# A minibinder for carp interleukin 17-like protein

The binder covers a patch of interleukin 17-like protein from common carp (Cyprinus carpio) where strands, loops and a short stretch of helix meet. This surface mixes hydrophobic side chains with charged groups and exposed backbone. The 63-residue binder lays its first helix across it, with support from a loop and its own strands.

Target sequence: MLLISGLSSADYKCSTCNCTAAEFQSVAINLGIPILNKGISKTSLSPWTYDCAVDIDRIPMFICNAVCDKSCIKLVHAKPAGIKVRINTFRRYPCSNGSYRLSKEDYNLIVGCTCII

Starting binder: MYEVVLSYEEAQLFFIKLSIEYDKFKNFPIKIYKRGNKVVVKVKDEEGYKKLQEQYKKVLKEL

Modelled complex:
Amino acid sequence: MLLISGLSSADYKCSTCNCTAAEFQSVAINLGIPILNKGISKTSLSPWTYDCAVDIDRIPMFICNAVCDKSCIKLVHAKPAGIKVRINTFRRYPCSNGSYRLSKEDYNLIVGCTCII
Amino acid sequence: MYEVVLSYEEAQLFFIKLSIEYDKFKNFPIKIYKRGNKVVVKVKDEEGYKKLQEQYKKVLKEL
Repeated sequence: MLLISGLSSADYKCSTCNCTAAEFQSVAINLGIPILNKGISKTSLSPWTYDCAVDIDRIPMFICNAVCDKSCIKLVHAKPAGIKVRINTFRRYPCSNGSYRLSKEDYNLIVGCTCII
Repeated sequence: MYEVVLSYEEAQLFFIKLSIEYDKFKNFPIKIYKRGNKVVVKVKDEEGYKKLQEQYKKVLKEL
């Protein structure tokens, strides 16, 4: 369904090569990225570690995904499963005028793990 | 060569702030890599290092 054309992916700041520094800063401030929960990662019945990556051309530059341990603690018949949250990320592209534009990208972030049957 | 060493929690906030202030940091080369369970930010330029240290101090106050 394409009925909301005014609310396309181009509705974010800096989608074109006329981005100001203030607009760029606004995108970074409003990301809403979930904070790491290392307090629970080792005490969960489905423990996890973090696999982190850095990409200087992405906002956010640093993303960590939970990687589940092989098995659940004390739950013989349960299996670990990642908890996924969809977030917005942005990729920075240079423009011929020396400025930058941003391309919005969906990202499936694994924030932790749980035991499922 | 100068280093700022970050835990993953520190790195998450550090790089959000770095993205917000990208124009302040784009002009000196930095290298970023993982070392064990830490993130290392390397820079050769002393002015760049001072700016990264200021950023790190702000991160510590917020955690």

All structures here are computed, and each change in binding is a model's estimate, with nothing measured. Every variant is made from the baseline, the best design so far, and compared with it.

## S19→F

What does phenylalanine do at position 19 of the binder's first helix?

Prediction: The variant ranks far lower, and the baseline stays. S19 only grazes the target, around F24, A28, R58, I59 and M61. With F19 the model cannot place the binder reliably, which suggests that the gap is too tight for a ring.

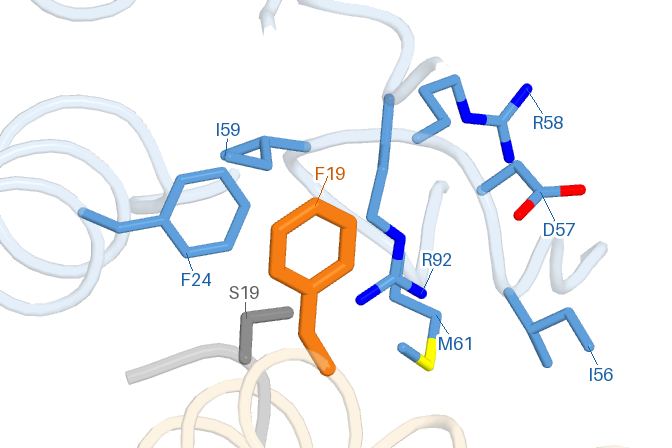
S19→F near target F24, I59, M61 and R92, with the old side chain gray, the new one orange and target residues blue. Dashes in these pictures mark polar contacts in a single prediction; the text follows the consensus of the predictions, so the two can differ.

## A11→E

How does glutamate fare in place of this helix alanine?

Prediction: The modelled interaction gets much weaker, so A11 stays. Its methyl group rests on target F62, whereas the E11 variant has no dependable pose. A longer, charged side chain probably fits poorly against that ring.

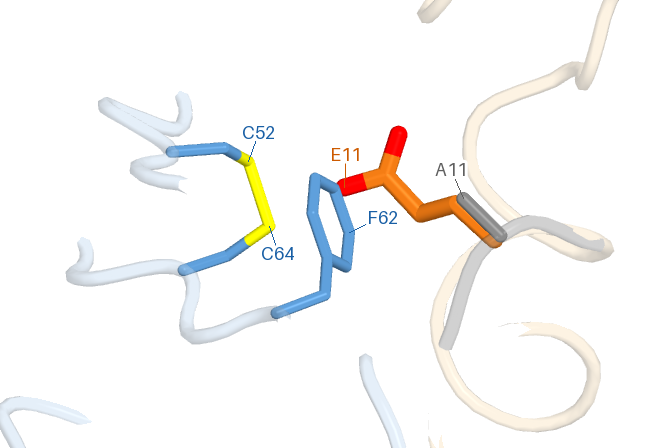
A11→E, overlaid on the earlier pose, with target C52, F62 and C64.

## L18→W

What happens when this helix leucine becomes tryptophan?

Prediction: Predicted affinity rises, and W18 joins the baseline. Both side chains lie against target M61, but the broad indole may cover it better. Elsewhere, binder Q12 gains contact with target F62 and binder F15 with target V54, while the binder's I20 backbone hydrogen-bonds to target Q25. The whole helix may be seated more snugly.

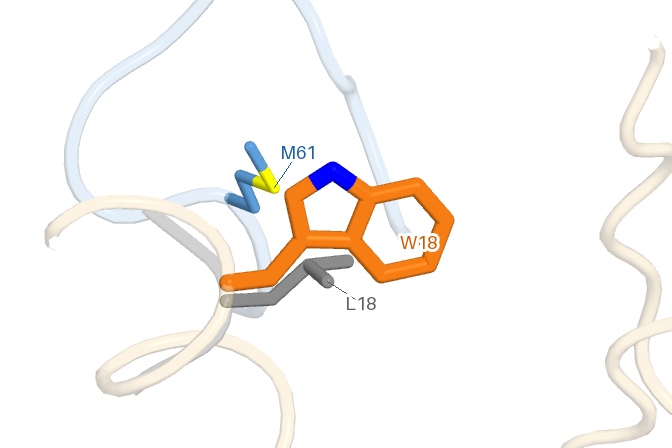
L18→W beside target M61.

## E9→R + Q12→I + I20→V

How do these swaps along the first helix fare together?

Prediction: The variant scores far below the baseline and is dropped. In the baseline, binder E9 forms a salt bridge with target K38, Q12 hydrogen-bonds to the target's P34 backbone, and I20 nestles against target Q25, A28 and I29. The variant's placement is uncertain. Charge reversal, a lost hydrogen bond and a shorter side chain could each contribute.

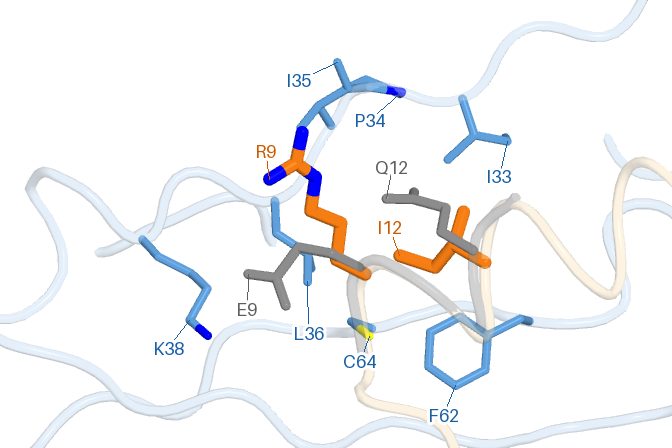
Q12→I and E9→R, overlaid on the earlier pose, with target P34, L36, K38 and F62.

## S19→D

What does aspartate do at position 19?

Prediction: Predicted affinity is about the same, and S19 stays. Where serine barely reaches the target, D19 fits against I59, P60 and M61, hydrogen-bonds to the M61 backbone and forms a salt bridge with R92. Losses may offset this: binder F15 leaves target V54, binder Y22 leaves target F24, and the hydrogen bond to target Q25 disappears.

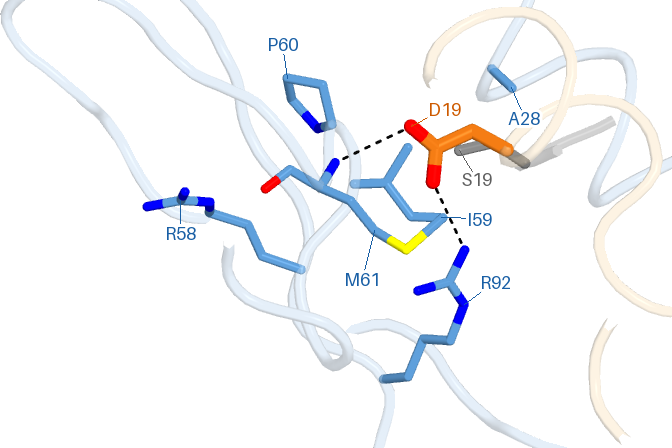
S19→D with target I59, P60, M61 and R92.

## F15→Y

What follows from adding a hydroxyl to this helix ring?

Prediction: Predicted affinity falls sharply, so F15 remains. It sits among target V54, M61 and F62, and tyrosine leaves the model without a convincing complex. This hydrophobic site probably lacks either room or a partner for the hydroxyl.

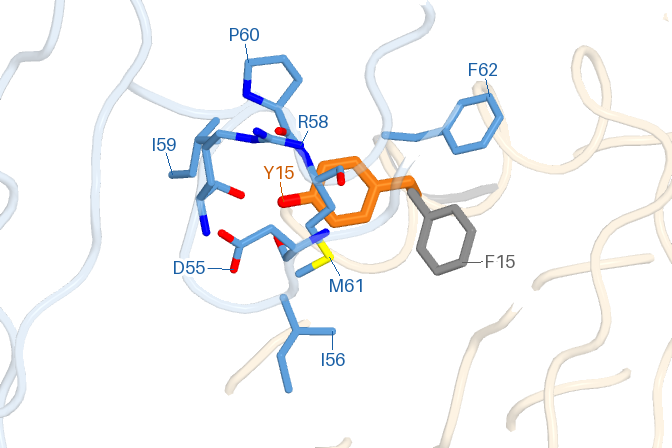
F15→Y, overlaid on the earlier pose, with target I56, P60, M61 and F62.

## E9→T + F15→Y + D23→A

How does Y15 fare alongside helix and loop swaps?

Prediction: This variant ranks far lower and is set aside. No reliable pose emerges. T9 gives up the charge that pairs with target K38, while binder D23 only brushes target A21 to begin with. Y15 alone causes a similar drop, so the other swaps cannot be judged.

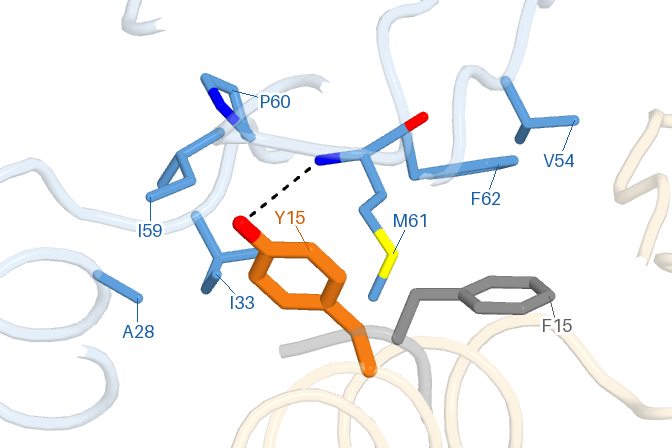
F15→Y with target V54, M61 and F62.

## A11→W

What does a large aromatic side chain do at position 11?

Prediction: The modelled interaction is far weaker, and alanine is kept. Its contact with target F62 gives way to an uncertain pose. Since both glutamate and tryptophan do this, limited space is the likeliest shared cause.

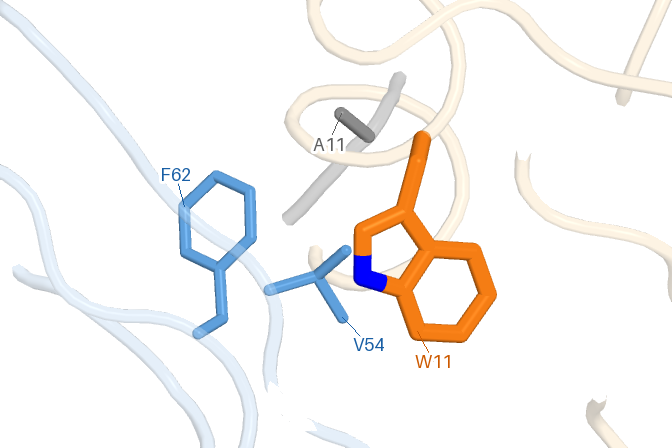
A11→W with target V54 and F62.

## I16→H

How does histidine compare with this helix isoleucine?

Prediction: The variant scores above the baseline and replaces it. I16 has no consistent target contact, but H16 lies against the target's G32 and I33 loop, and binder Q12 now reaches I33 too. Glycine has no side chain, so it plausibly leaves room for a flat ring to approach.

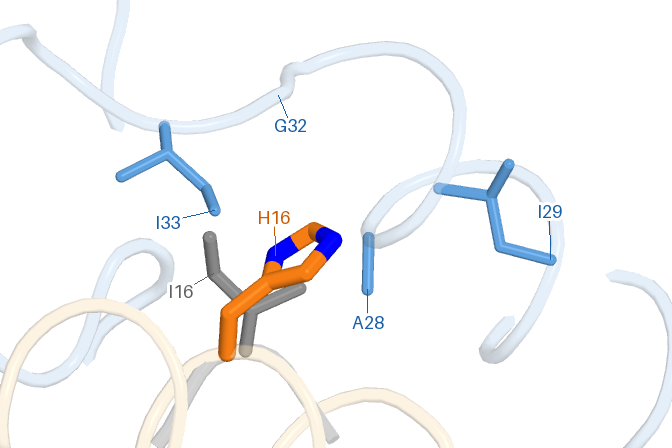
I16→H with target A28, I29, G32 and I33.

## Y8→F + Q12→N + W18→Y

What comes of three conservative helix swaps?

Prediction: The ranking hardly moves, and the baseline stands. Binder F8 keeps target C52 and F62 but loses Y50 and C64. N12 preserves the hydrogen bond to the target's P34 backbone while losing I33, and Y18 still covers target M61. Elsewhere, binder I30 gains target I56 and binder Y22 loses M61. Opposing effects may cancel.

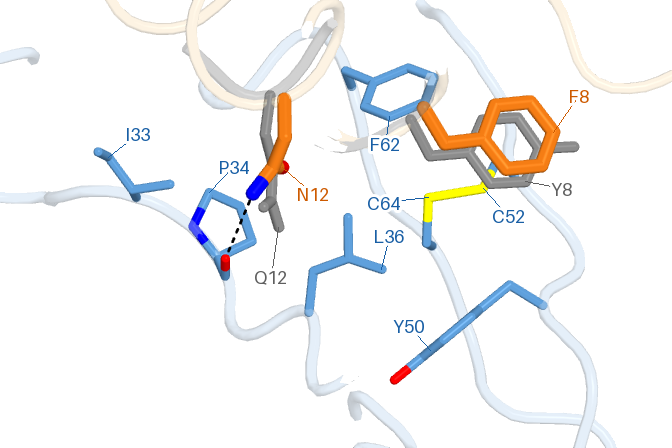
Q12→N and Y8→F with target P34, Y50, C52, F62 and C64.

## H16→D + W18→L + I20→E

What happens with two new acids and leucine back at 18?

Prediction: Predicted affinity is much lower, and none of the swaps is kept. Binder D16 leaves target G32 and I33 and only skims P60. L18 still meets target M61. E20 retains its backbone hydrogen bond to target Q25 but loses the packing against Q25, A28 and I29. New hydrogen bonds from binder S19 to target R92 apparently cannot compensate, though no single swap can be blamed.

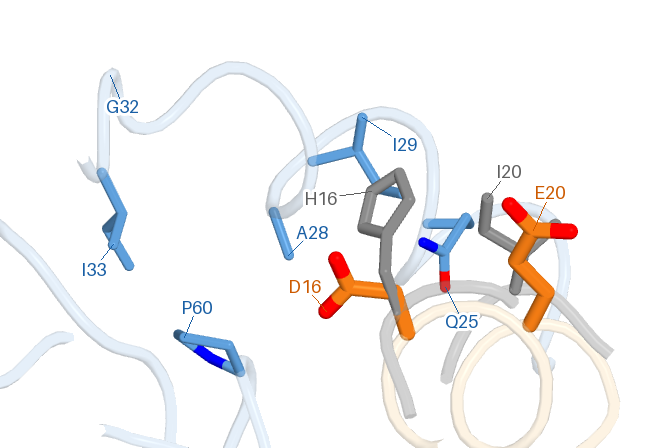
I20→E and H16→D with target Q25, A28, I29, G32 and I33.

## E9→M

How does methionine fare at position 9?

Prediction: It ranks lower, so E9 stays. In this baseline E9 only brushes target L36, whereas M9 rests against L36 and K38. The added contacts do not explain the decline, although losing a negative charge near K38 might matter.

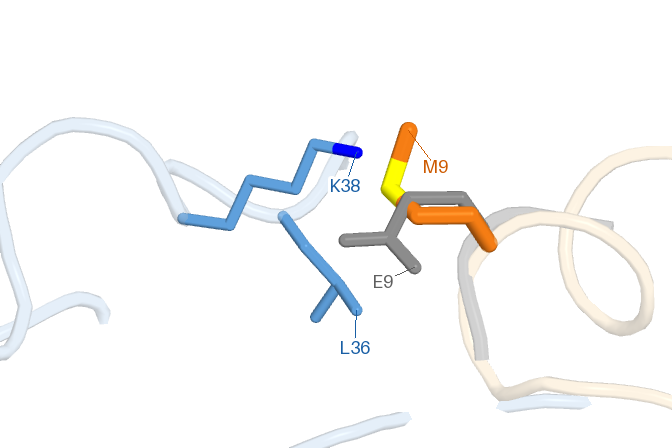
E9→M with target L36 and K38.

## F15→V

What does a smaller hydrophobic side chain do at position 15?

Prediction: The modelled interaction gets far weaker, and F15 is retained. The model finds no trustworthy pose, perhaps because valine cannot span target V54, M61 and F62. Together with the tyrosine result, this suggests a site that needs both bulk and a nonpolar tip.

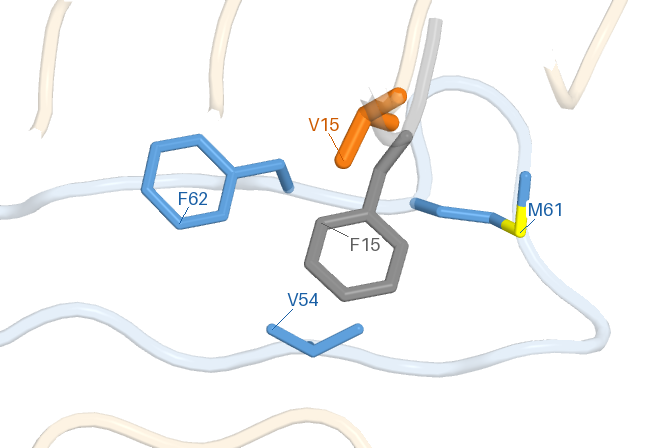
F15→V with target V54, M61 and F62.

## F15→Y + I20→T + V39→Y

How does Y15 fare with another helix swap and a strand swap?

Prediction: The variant scores far below the baseline and is discarded. Its placement is unresolved. T20 brings a hydroxyl to where I20 meets target A28 and I29, and Y39 adds bulk where V39 meets target F62. Y15 could account for the drop by itself.

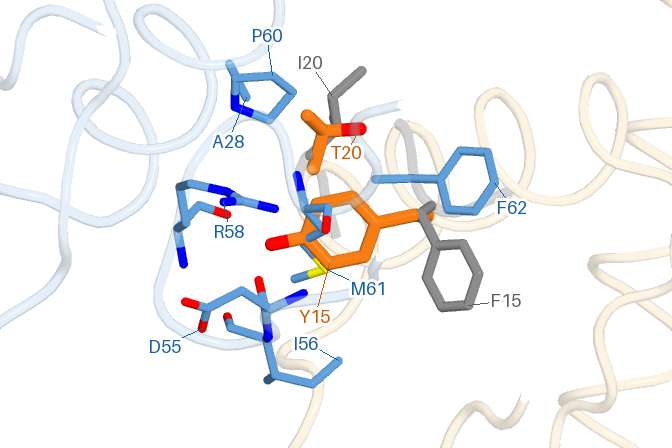
F15→Y and I20→T, overlaid on the earlier pose, with target A28, M61 and F62.

## Y22→E

What does glutamate do in the binder's loop?

Prediction: Predicted affinity falls steeply, and Y22 stays. Tyrosine lies against target M61 and R92, while E22 touches target F24 and Y100 instead. No salt bridge with R92 appears, suggesting that charge is no substitute for the ring's surface.

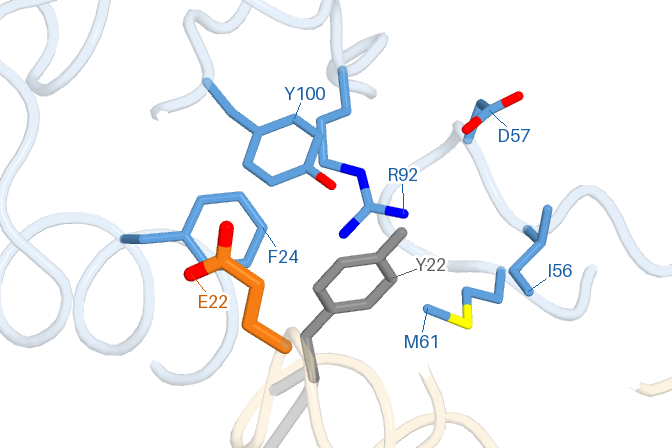
Y22→E with target F24, M61, R92 and Y100.

## Q12→N + K17→Y + S19→D

What happens when these helix swaps are combined?

Prediction: The modelled interaction gets stronger, and all three enter the baseline. Binder N12 loses target L36 but keeps I33, F62 and the P34 backbone hydrogen bond. Neither K17 nor Y17 makes a steady contact. D19 again settles against target I59, P60 and M61, with a hydrogen bond to the M61 backbone and a salt bridge to R92.

Binder Y22 gains a hydrogen bond to the target's I56 backbone, while I20 loses its own to target Q25. Since D19 alone is neutral on an earlier baseline, the credit belongs to the combination.

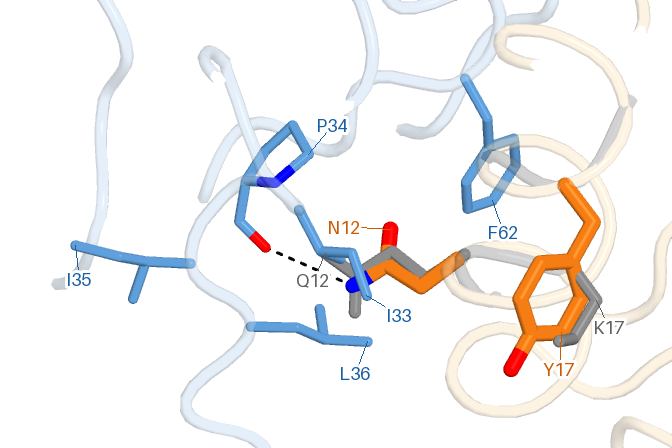
Q12→N and K17→Y with target I33, P34, L36 and F62.

## A11→V + N12→D + D19→Q

How do a branched side chain and a relocated charge fare?

Prediction: The variant ranks far lower and is not adopted. It has no dependable pose. V11 may crowd target F62, D12 lacks the amide that can donate a hydrogen bond to the target's P34 backbone, and Q19 cannot form the salt bridge with target R92. Their effects cannot be separated.

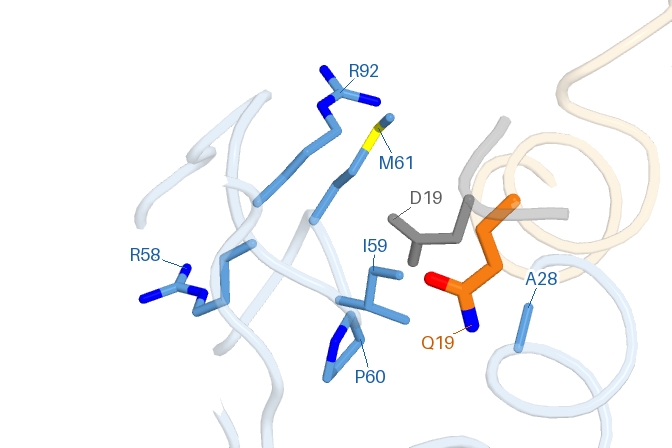
D19→Q with target I59, P60, M61 and R92.

## Y22→A

What follows from trimming the loop tyrosine to alanine?

Prediction: Predicted affinity is lower, so Y22 remains. Tyrosine hydrogen-bonds to the target's I56 backbone and rests on M61, R92 and Y100, while alanine merely grazes R92. Binder W18 also loses target I56, and D19 loses its salt bridge, so the ring may help organize its neighbours.

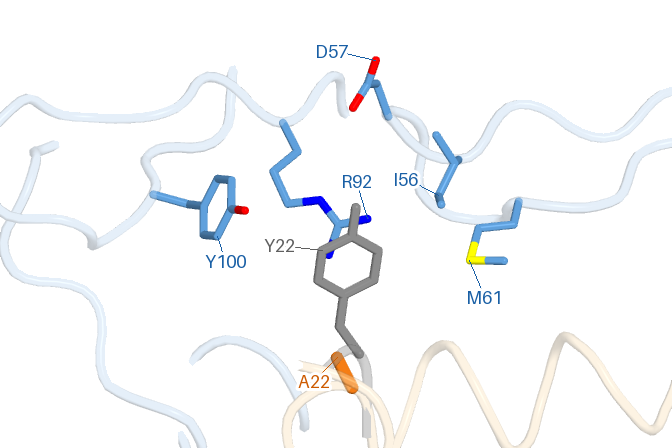
Y22→A with target I56, M61, R92 and Y100.

## W18→F

How does a smaller ring compare at position 18?

Prediction: The variant scores below the baseline, and W18 stays. Tryptophan now spans target I56 and M61, but phenylalanine reaches only M61. Binder F15 loses target V54, D19 loses M61, and Y22 loses its hydrogen bond. New contacts from binder L13 and I20 to target I33 and A28 seem not to make up for this.

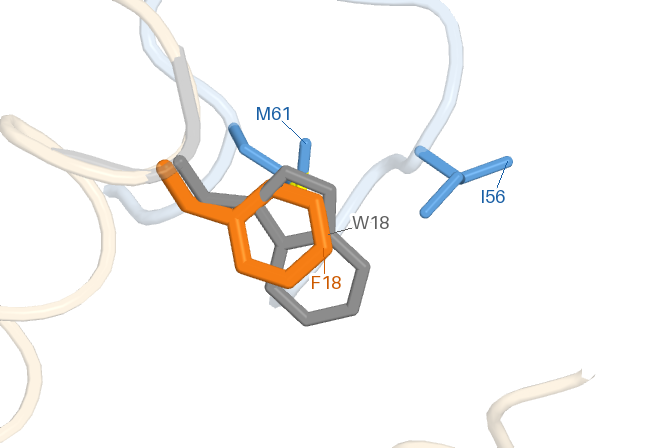
W18→F with target I56 and M61.

## The final design

The best design carries Q12→N + I16→H + K17→Y + L18→W + S19→D. It ranks far above the start, and its interface is predicted with confidence.

Final binder: MYEVVLSYEEANLFFHYWDIEYDKFKNFPIKIYKRGNKVVVKVKDEEGYKKLQEQYKKVLKEL

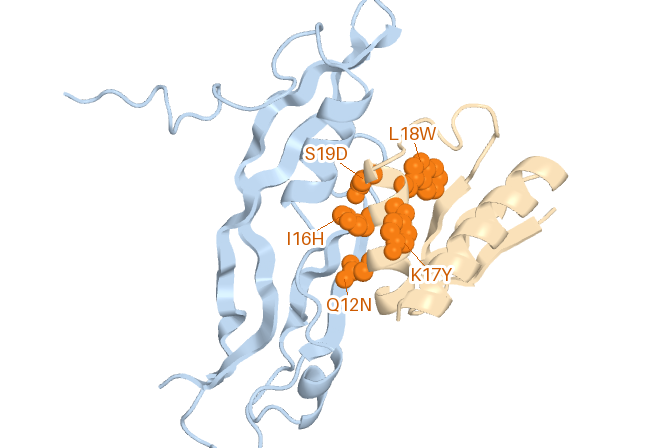
The final complex, with the target pale blue, the binder pale orange and side chains that differ from the start as orange spheres.

## What this target wants

The predictions favor a hydrophobic core around target V54, M61 and F62. The binder needs a small side chain at 11, phenylalanine at 15 and a broad ring, preferably tryptophan, at 18. Around this core, H16 covers the target's G32 and I33 loop, and Y22 lies against target M61, R92 and Y100.

The favored design also has an amide at 12 for the target's P34 backbone and aspartate at 19 for target R92, though neither shows a benefit alone. Binder Y8, I20, I32, K34 and V39 complete the interface, but none is tested singly.

The predictions argue against bulk or charge at 11, tyrosine or valine at 15, phenylalanine at 19, methionine in place of E9, and removing the ring at 22.